Engineer: The target is the 16S rRNA (guanine(966)-N(2))-methyltransferase RsmD from Pseudomonadota: MAAGKHTKHSNRVRIIGGQCRGRKLSFTSADGLRPTPDSVREKLFNWLGQDLTGKTVLDLFGGSGALGIEAASRNAKRVLISDNNRQTVQTLQKNSRELGLGQVQIVCSDGIAYLKTVSEQFDVVFLDPPFAWQDWQILFDALKPCLNPRAFVYLEAGTLPDIPDWLTEYREGKSGQSTFELRVFQVAE

The starting nanobody, numbered sequentially, is: QLQLVETGGGLVKPGGSLRLSCVVSGFTLGKSFMAWVRQAPGKELEWVSDILTGSSYAYYADSVKGRFTISTDNAKNTLYLQMSSLKPEDTAVYYCARGEGLNVRSYEYWGQGTQVTVSS

Predicted starting complex, target first:
Amino acid sequence: MAAGKHTKHSNRVRIIGGQCRGRKLSFTSADGLRPTPDSVREKLFNWLGQDLTGKTVLDLFGGSGALGIEAASRNAKRVLISDNNRQTVQTLQKNSRELGLGQVQIVCSDGIAYLKTVSEQFDVVFLDPPFAWQDWQILFDALKPCLNPRAFVYLEAGTLPDIPDWLTEYREGKSGQSTFELRVFQVAE
Amino acid sequence: QLQLVETGGGLVKPGGSLRLSCVVSGFTLGKSFMAWVRQAPGKELEWVSDILTGSSYAYYADSVKGRFTISTDNAKNTLYLQMSSLKPEDTAVYYCARGEGLNVRSYEYWGQGTQVTVSS
Repeated sequence: MAAGKHTKHSNRVRIIGGQCRGRKLSFTSADGLRPTPDSVREKLFNWLGQDLTGKTVLDLFGGSGALGIEAASRNAKRVLISDNNRQTVQTLQKNSRELGLGQVQIVCSDGIAYLKTVSEQFDVVFLDPPFAWQDWQILFDALKPCLNPRAFVYLEAGTLPDIPDWLTEYREGKSGQSTFELRVFQVAE
Repeated sequence: QLQLVETGGGLVKPGGSLRLSCVVSGFTLGKSFMAWVRQAPGKELEWVSDILTGSSYAYYADSVKGRFTISTDNAKNTLYLQMSSLKPEDTAVYYCARGEGLNVRSYEYWGQGTQVTVSS
């Protein structure tokens, strides 16, 4: 009789740097989550300067937490992660507790609704919405008052929208069918 | 290997002007953060200004806003700091630095610095 092979559950993503380097995040496959690839995250955090000491970070479409939790591992002062999926939020809360990342706050909210209620401003924002998501202009309008001067904004989409002039191009790349950019907030004189 | 060389420092009277240059060799300027950082005697490093080369992004410390202008000449691989209305408190060694993100302490490339002295 032949022993069958069992495919191991592959819903993990590795933390690349900082305090939690080498540790893994588990996430559920039921939501169709695809964490940003290791190579893209390495580029992104190199472009951010690798260490985020003193910075406030928003991960608006949290997912697996690959971006927001990486930022916390790299010494971000405060990390807010939002996701509108309750199961995803529960998994994020569990992973954050197990990693001992007390500066991470996770909320279950629609991203635009969250931006309209939040009273703080951010130095780094990650925008990785679902692939077919289309409310970019409403998002940009809600986001602008939430940005500290010189904030970095990461955007990922299948096709990027028209991006406002107050987000200056810095870095860009492609991964599979996605395009991603890192931009810098500048208020016009 | 990438090198940064500052020139243009010197002695100037209060109210005077100087233009600092930072020549980059080993790479083209491309699109990267470059900064001017200064250190007065006995003081910590103070960020002065930065630019995202190849863009309209430029930003200044409050202490120099309106008096200093950062710019680049990509054809010459050179960063400039035009300083005007100089004050004694602008006396420092001025460094050119290049790196990623806004935290200049983590920047990989630094020049050796050029001395600016504002004195009557």

Analyst: All structures and effects here are computed predictions, and real binding may differ.

Engineer: Does p.Ser32Gly/p.Tyr59Trp, in the binder's CDR1 and CDR2, improve affinity?

Analyst: Yes, predicted affinity improves, and this mutant becomes the reference. Binder Tyr59 rests against target Arg150. The larger tryptophan keeps that contact, reaches target Val184 and Gln186, and hydrogen-bonds to the Phe185 backbone, although binder Tyr57 loses its bond to target Arg150. Binder position 32 only grazes the target, so tryptophan seems the likelier contributor, but neither replacement is isolated.

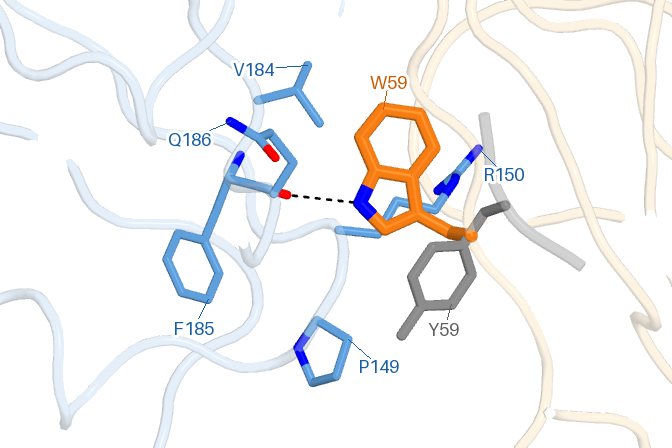
Binder p.Tyr59Trp, old side chain gray and new orange, with target Arg150, Val184, Phe185 and Gln186 in blue. In every panel, a dashed line is a polar contact in that particular model; the description keeps to bonds found in a majority of the models.

Engineer: Assess whether p.Tyr57Trp/p.Leu102Gln, in CDR2 and CDR3, damages binding.

Analyst: It does; predicted binding suffers badly, and no reliable pose emerges. In the reference, binder Tyr57 meets target Thr168 and Gln186, while binder Leu102 nestles against target Lys55, Val124 and Phe152. Polar glutamine may suit that greasy patch poorly, or tryptophan may be too bulky.

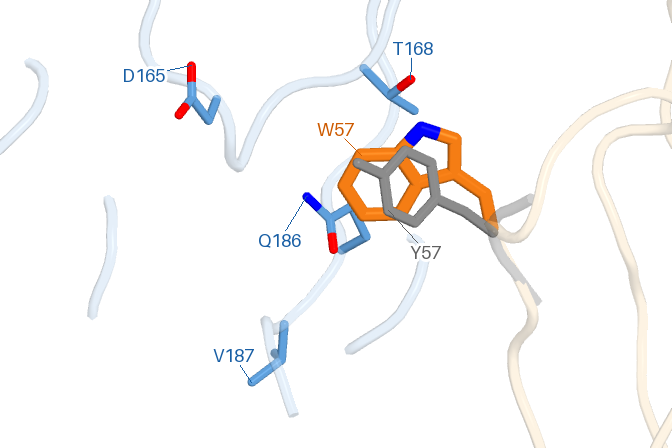
Binder p.Tyr57Trp laid onto the reference pose, near target Thr168 and Gln186.

Engineer: Would p.Tyr57Asn/p.Leu102Ile bind better or worse than the reference?

Analyst: Far better, by prediction, and it becomes the new reference. The smaller binder Asn57 gives up target Gln186 but hydrogen-bonds to Thr168. Binder Ile102 stays hydrophobic, retaining target Lys55, Phe152 and the backbone bond with Leu48. It trades Val124 for Asp123, and its backbone gains a bond to Arg150. Either replacement could drive the gain.

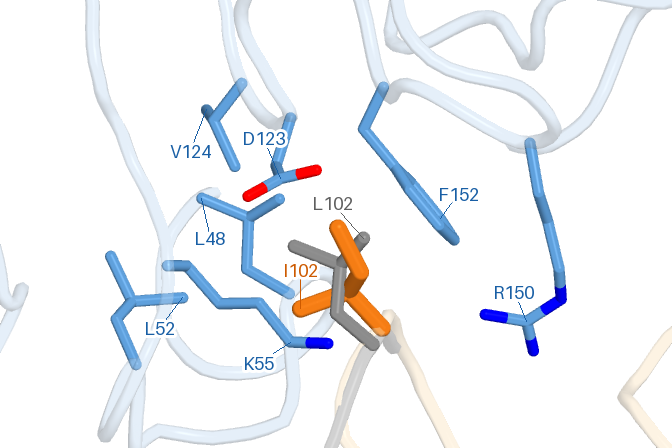
Binder p.Leu102Ile among target Leu48, Lys55, Asp123, Arg150 and Phe152.

Engineer: Consider p.Lys31Pro/p.Trp59Tyr. Does it raise, lower or preserve binding?

Analyst: It lowers predicted binding sharply, leaving no dependable pose. Binder Lys31, in CDR1, lies against target Tyr170 and bonds through its backbone to Arg171. Proline may distort that backbone, while tyrosine presumably surrenders the wider reach of binder Trp59.

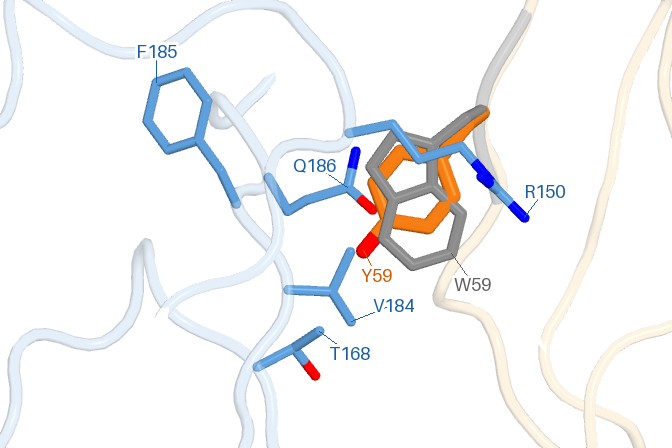
Binder p.Trp59Tyr laid onto the reference pose, beside target Arg150, Val184 and Gln186.

Engineer: Where does p.Lys31Arg/p.Gly101Tyr stand relative to the reference?

Analyst: Far behind in the predictions, with its placement uncertain. The backbone of binder Gly101, in CDR3, hydrogen-bonds to target Trp47, Arg150 and Tyr170. So close an approach probably leaves little room for a ring, though the arginine may also cost something.

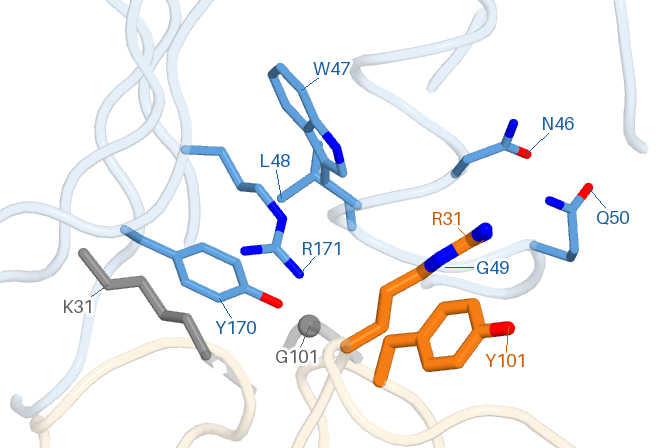
Binder p.Lys31Arg/p.Gly101Tyr with target Trp47, Tyr170 and Arg171.

Engineer: Does p.Lys31Arg/p.Gly32Tyr improve affinity?

Analyst: No, predicted affinity drops. Binder Arg31 keeps lysine's contacts and adds a bond to the target Glu169 backbone, while binder Tyr32 only brushes target Arg171. Packing is gained and lost elsewhere, with binder Trp59 leaving target Val184, but the contacts don't clearly explain the drop.

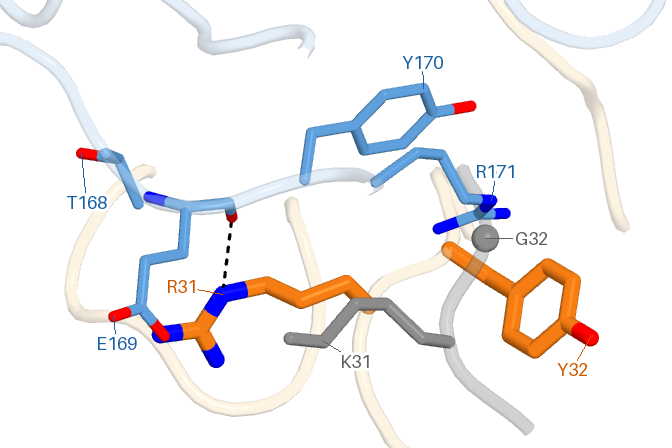
Binder p.Lys31Arg/p.Gly32Tyr beside target Glu169, Tyr170 and Arg171.

Engineer: Assess whether p.Gly101Ser/p.Ser106Asn, both in CDR3, damages binding.

Analyst: It does; modelled binding suffers severely, with no trustworthy pose. Binder Ser106 hardly meets target Asp51, so the likelier cause is that even a small side chain disturbs the backbone bonds of binder Gly101.

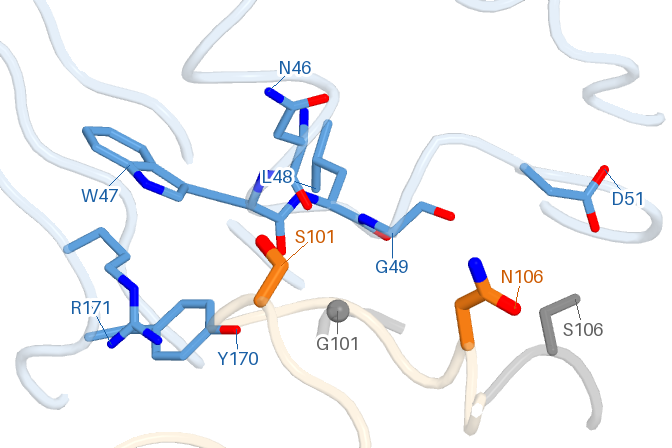
Binder p.Gly101Ser/p.Ser106Asn laid onto the reference pose, near target Trp47, Asp51 and Tyr170.

Engineer: Would p.Phe33Ile/p.Ile102Asn bind better or worse?

Analyst: Far worse, by prediction. Binder Phe33, in CDR1, spans target Arg150, Phe152 and Tyr170, whereas isoleucine reaches only Tyr170. Binder Asn102 gains hydrogen bonds to target Lys55 and the Arg150 backbone but loses the one with Leu48. New polar bonds apparently cannot repay the lost contacts.

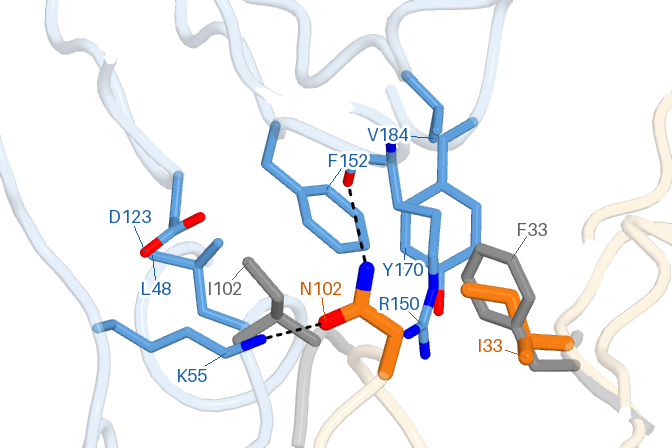
Binder p.Phe33Ile/p.Ile102Asn with target Lys55, Arg150, Phe152 and Tyr170.

Engineer: Consider p.Lys31Glu/p.Ser106Lys. Does it raise, lower or preserve binding?

Analyst: It greatly lowers predicted binding, and the pose shifts. Binder Glu31 only skims target Tyr170 and Arg171, and binder Phe33 comes away from target Phe152 and Tyr170. Binder Lys106 makes no salt bridge with target Asp51. The new glutamate may be repelled by nearby target Glu169.

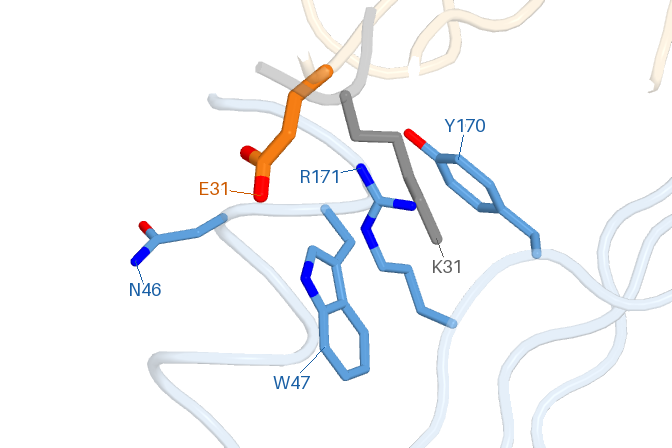
Binder p.Lys31Glu, the old binder laid onto the new pose, near target Tyr170 and Arg171.

Engineer: Where does p.Gly32Asp/p.Glu100Ile stand?

Analyst: Behind the reference in predicted binding. Binder Glu100, in CDR3, hydrogen-bonds to target Tyr170 and forms a salt bridge with Arg171; isoleucine can do neither. Binder Asp32 makes its own bridge to that arginine, seemingly too little compensation, as binder Gly101 and Ile102 also lose backbone bonds.

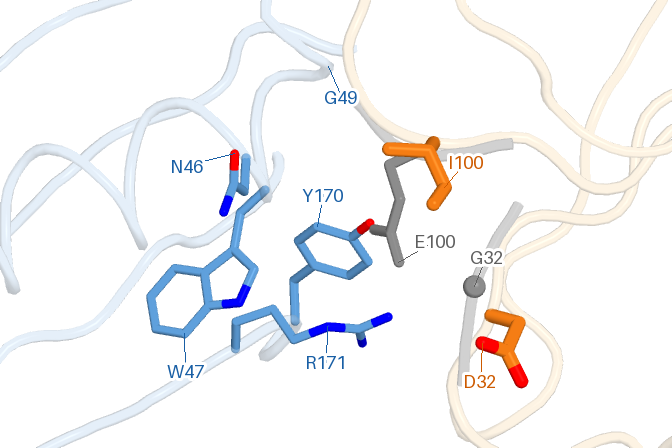
Binder p.Gly32Asp/p.Glu100Ile with target Trp47, Tyr170 and Arg171.

Engineer: Does p.Gly101Val/p.Ile102Lys improve affinity?

Analyst: No, predicted affinity drops steeply, and no convincing pose remains. Branched valine may obstruct the backbone's approach to target Trp47, while lysine would put a positive charge where binder Ile102 sits near target Lys55 and Arg150.

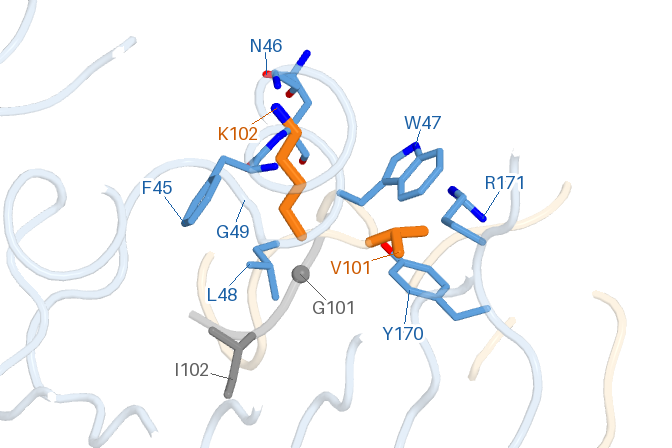
Binder p.Gly101Val/p.Ile102Lys laid onto the reference pose, near target Trp47, Leu48 and Tyr170.

Engineer: Assess whether p.Phe33Tyr/p.Tyr107Gln damages binding.

Analyst: It does; computed binding suffers heavily, and the pose is unresolved. Tyrosine adds a hydroxyl where binder Phe33 fits against target Phe152 and Tyr170, and burying it could be costly. Glutamine may also forfeit the hydrogen bond from binder Tyr107, in CDR3, to target Arg150.

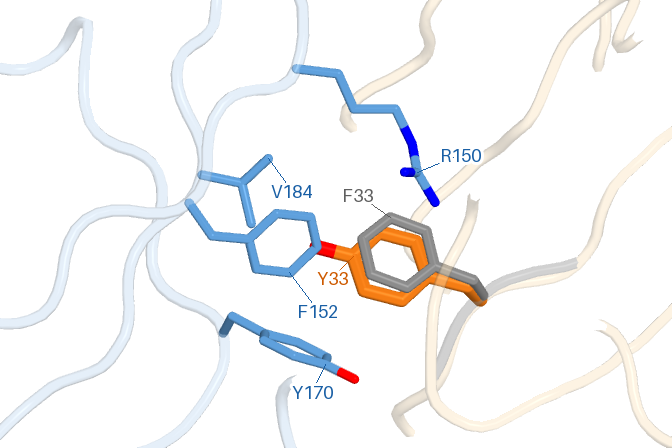
Binder p.Phe33Tyr laid onto the reference pose, among target Arg150, Phe152 and Tyr170.

Engineer: Would p.Glu100Tyr/p.Gly101Leu bind better or worse?

Analyst: Far worse in the predictions, without a credible pose. Tyrosine removes the charge that pairs with target Arg171, and leucine probably crowds the loop where it bonds to target Trp47.

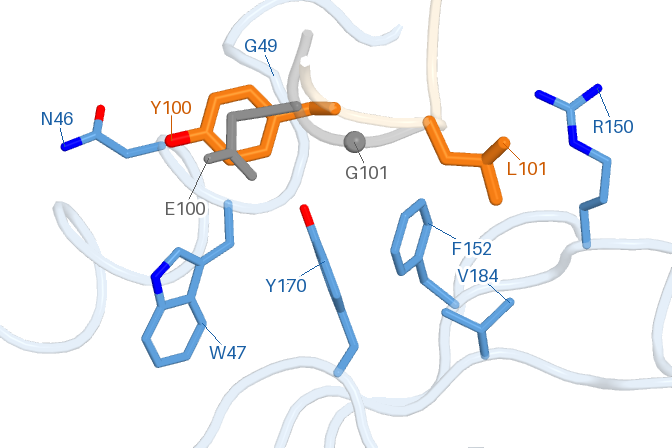
Binder p.Glu100Tyr/p.Gly101Leu with target Trp47, Arg150, Phe152 and Tyr170.

Engineer: Consider p.Leu52Ile/p.Gly101Gln. Does it raise, lower or preserve binding?

Analyst: It lowers expected binding greatly. Binder Ile52, in CDR2, keeps leucine's contact with target Tyr170 and adds Val184. Binder Gln101 leans on target Leu48 and Gly49, but glycine's backbone bonds vanish, as does the bond from binder Glu100 to target Tyr170. Those losses probably outweigh the added packing.

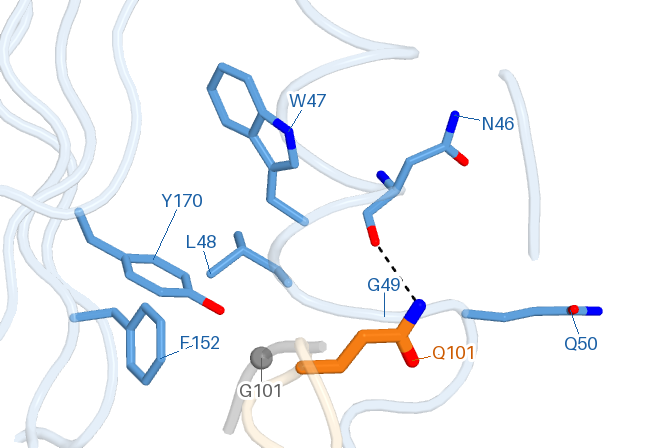
Binder p.Gly101Gln beside target Trp47, Leu48, Gly49 and Tyr170.

Engineer: Where does p.Asn57Thr/p.Ala58Met, in CDR2, stand?

Analyst: Level in predicted binding, so the reference stays. Binder Thr57 still touches target Thr168, losing the hydrogen bond but reaching Gln186. Binder position 58 bonds to target Gln186 through its backbone, which may explain why methionine is tolerated. A new salt bridge between binder Lys65 and target Glu189 brings no net gain.

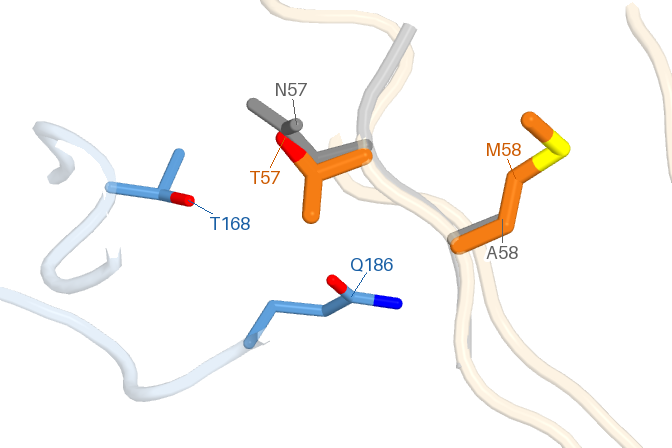
Binder p.Asn57Thr/p.Ala58Met beside target Thr168 and Gln186.

Engineer: Does p.Gly32Glu/p.Glu100Asn improve affinity?

Analyst: No, predicted affinity drops. Binder Asn100 hydrogen-bonds to target Tyr170 and Arg171 but, being neutral, loses the salt bridge. Binder Glu32 scarcely reaches that arginine. This suggests that the charge matters, and so does its location.

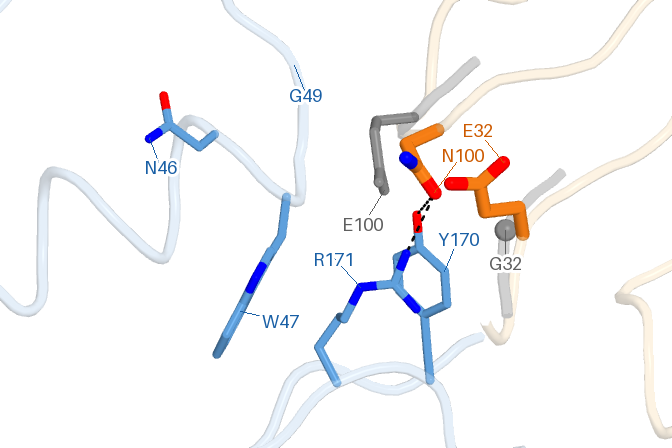
Binder p.Gly32Glu/p.Glu100Asn with target Tyr170 and Arg171.

Engineer: Assess whether p.Gly101Leu/p.Asn103Tyr damages binding.

Analyst: It does; predicted binding suffers greatly, with no reliable placement. Leucine again adds bulk at binder position 101, and tyrosine may break the hydrogen bonds from binder Asn103, further along CDR3, to target Asp51 and the Thr53 backbone.

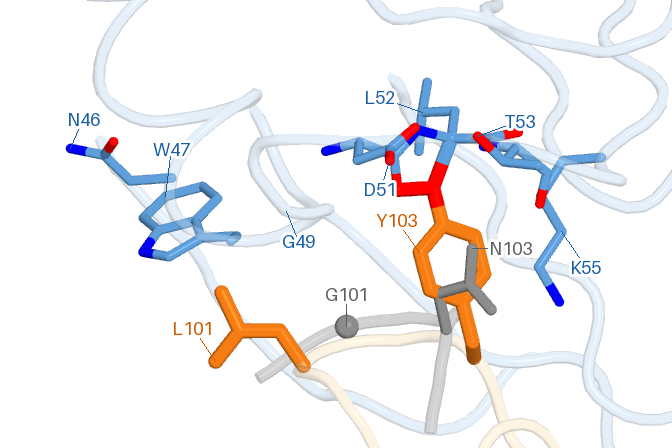
Binder p.Gly101Leu/p.Asn103Tyr with target Trp47, Asp51 and Thr53.

Engineer: Which design is best overall?

Analyst: The one carrying p.Ser32Gly/p.Tyr57Asn/p.Tyr59Trp/p.Leu102Ile. It is predicted to bind far better than the start, with moderate confidence in its interface: QLQLVETGGGLVKPGGSLRLSCVVSGFTLGKGFMAWVRQAPGKELEWVSDILTGSSNAWYADSVKGRFTISTDNAKNTLYLQMSSLKPEDTAVYYCARGEGINVRSYEYWGQGTQVTVSS

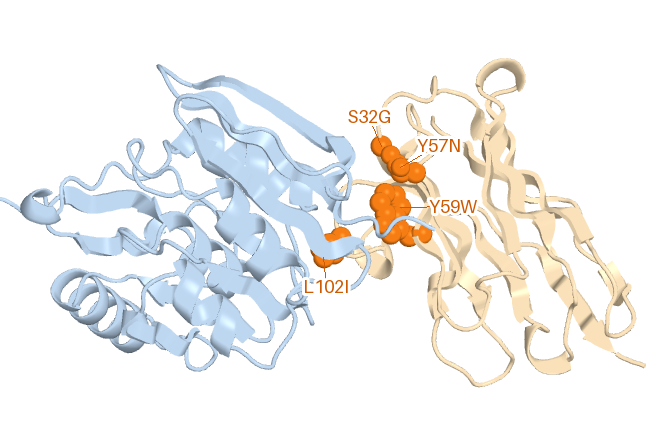
The final complex, target pale blue and binder pale orange, with changed side chains as orange spheres.

Engineer: What does this target want from a binder?

Analyst: The predictions favor a CDR3 whose backbone lies against target Trp47 and Leu48. In the binder, that goes with an acidic Glu100 facing target Arg171, glycine at 101 and a hydrophobic isoleucine at 102. Binder Asn103 and Tyr107 add hydrogen bonds.

They also favor binder Phe33 against target Arg150, Phe152 and Tyr170, and the broad ring of binder Trp59 across target Arg150, Val184 and Gln186. Binder Lys31 and Leu52 rest on target Tyr170, and binder Asp50, never varied, pairs with target Arg150. A small polar residue appears to suit binder position 57, and 58 seems tolerant.

In the binder, the predictions disfavor any side chain at 101, polar or charged residues at 102, loss of the charge at 100, and the replacements tried for Lys31, Gly32 and Phe33. Because every mutant pairs two replacements, each of these single-position preferences remains an inference.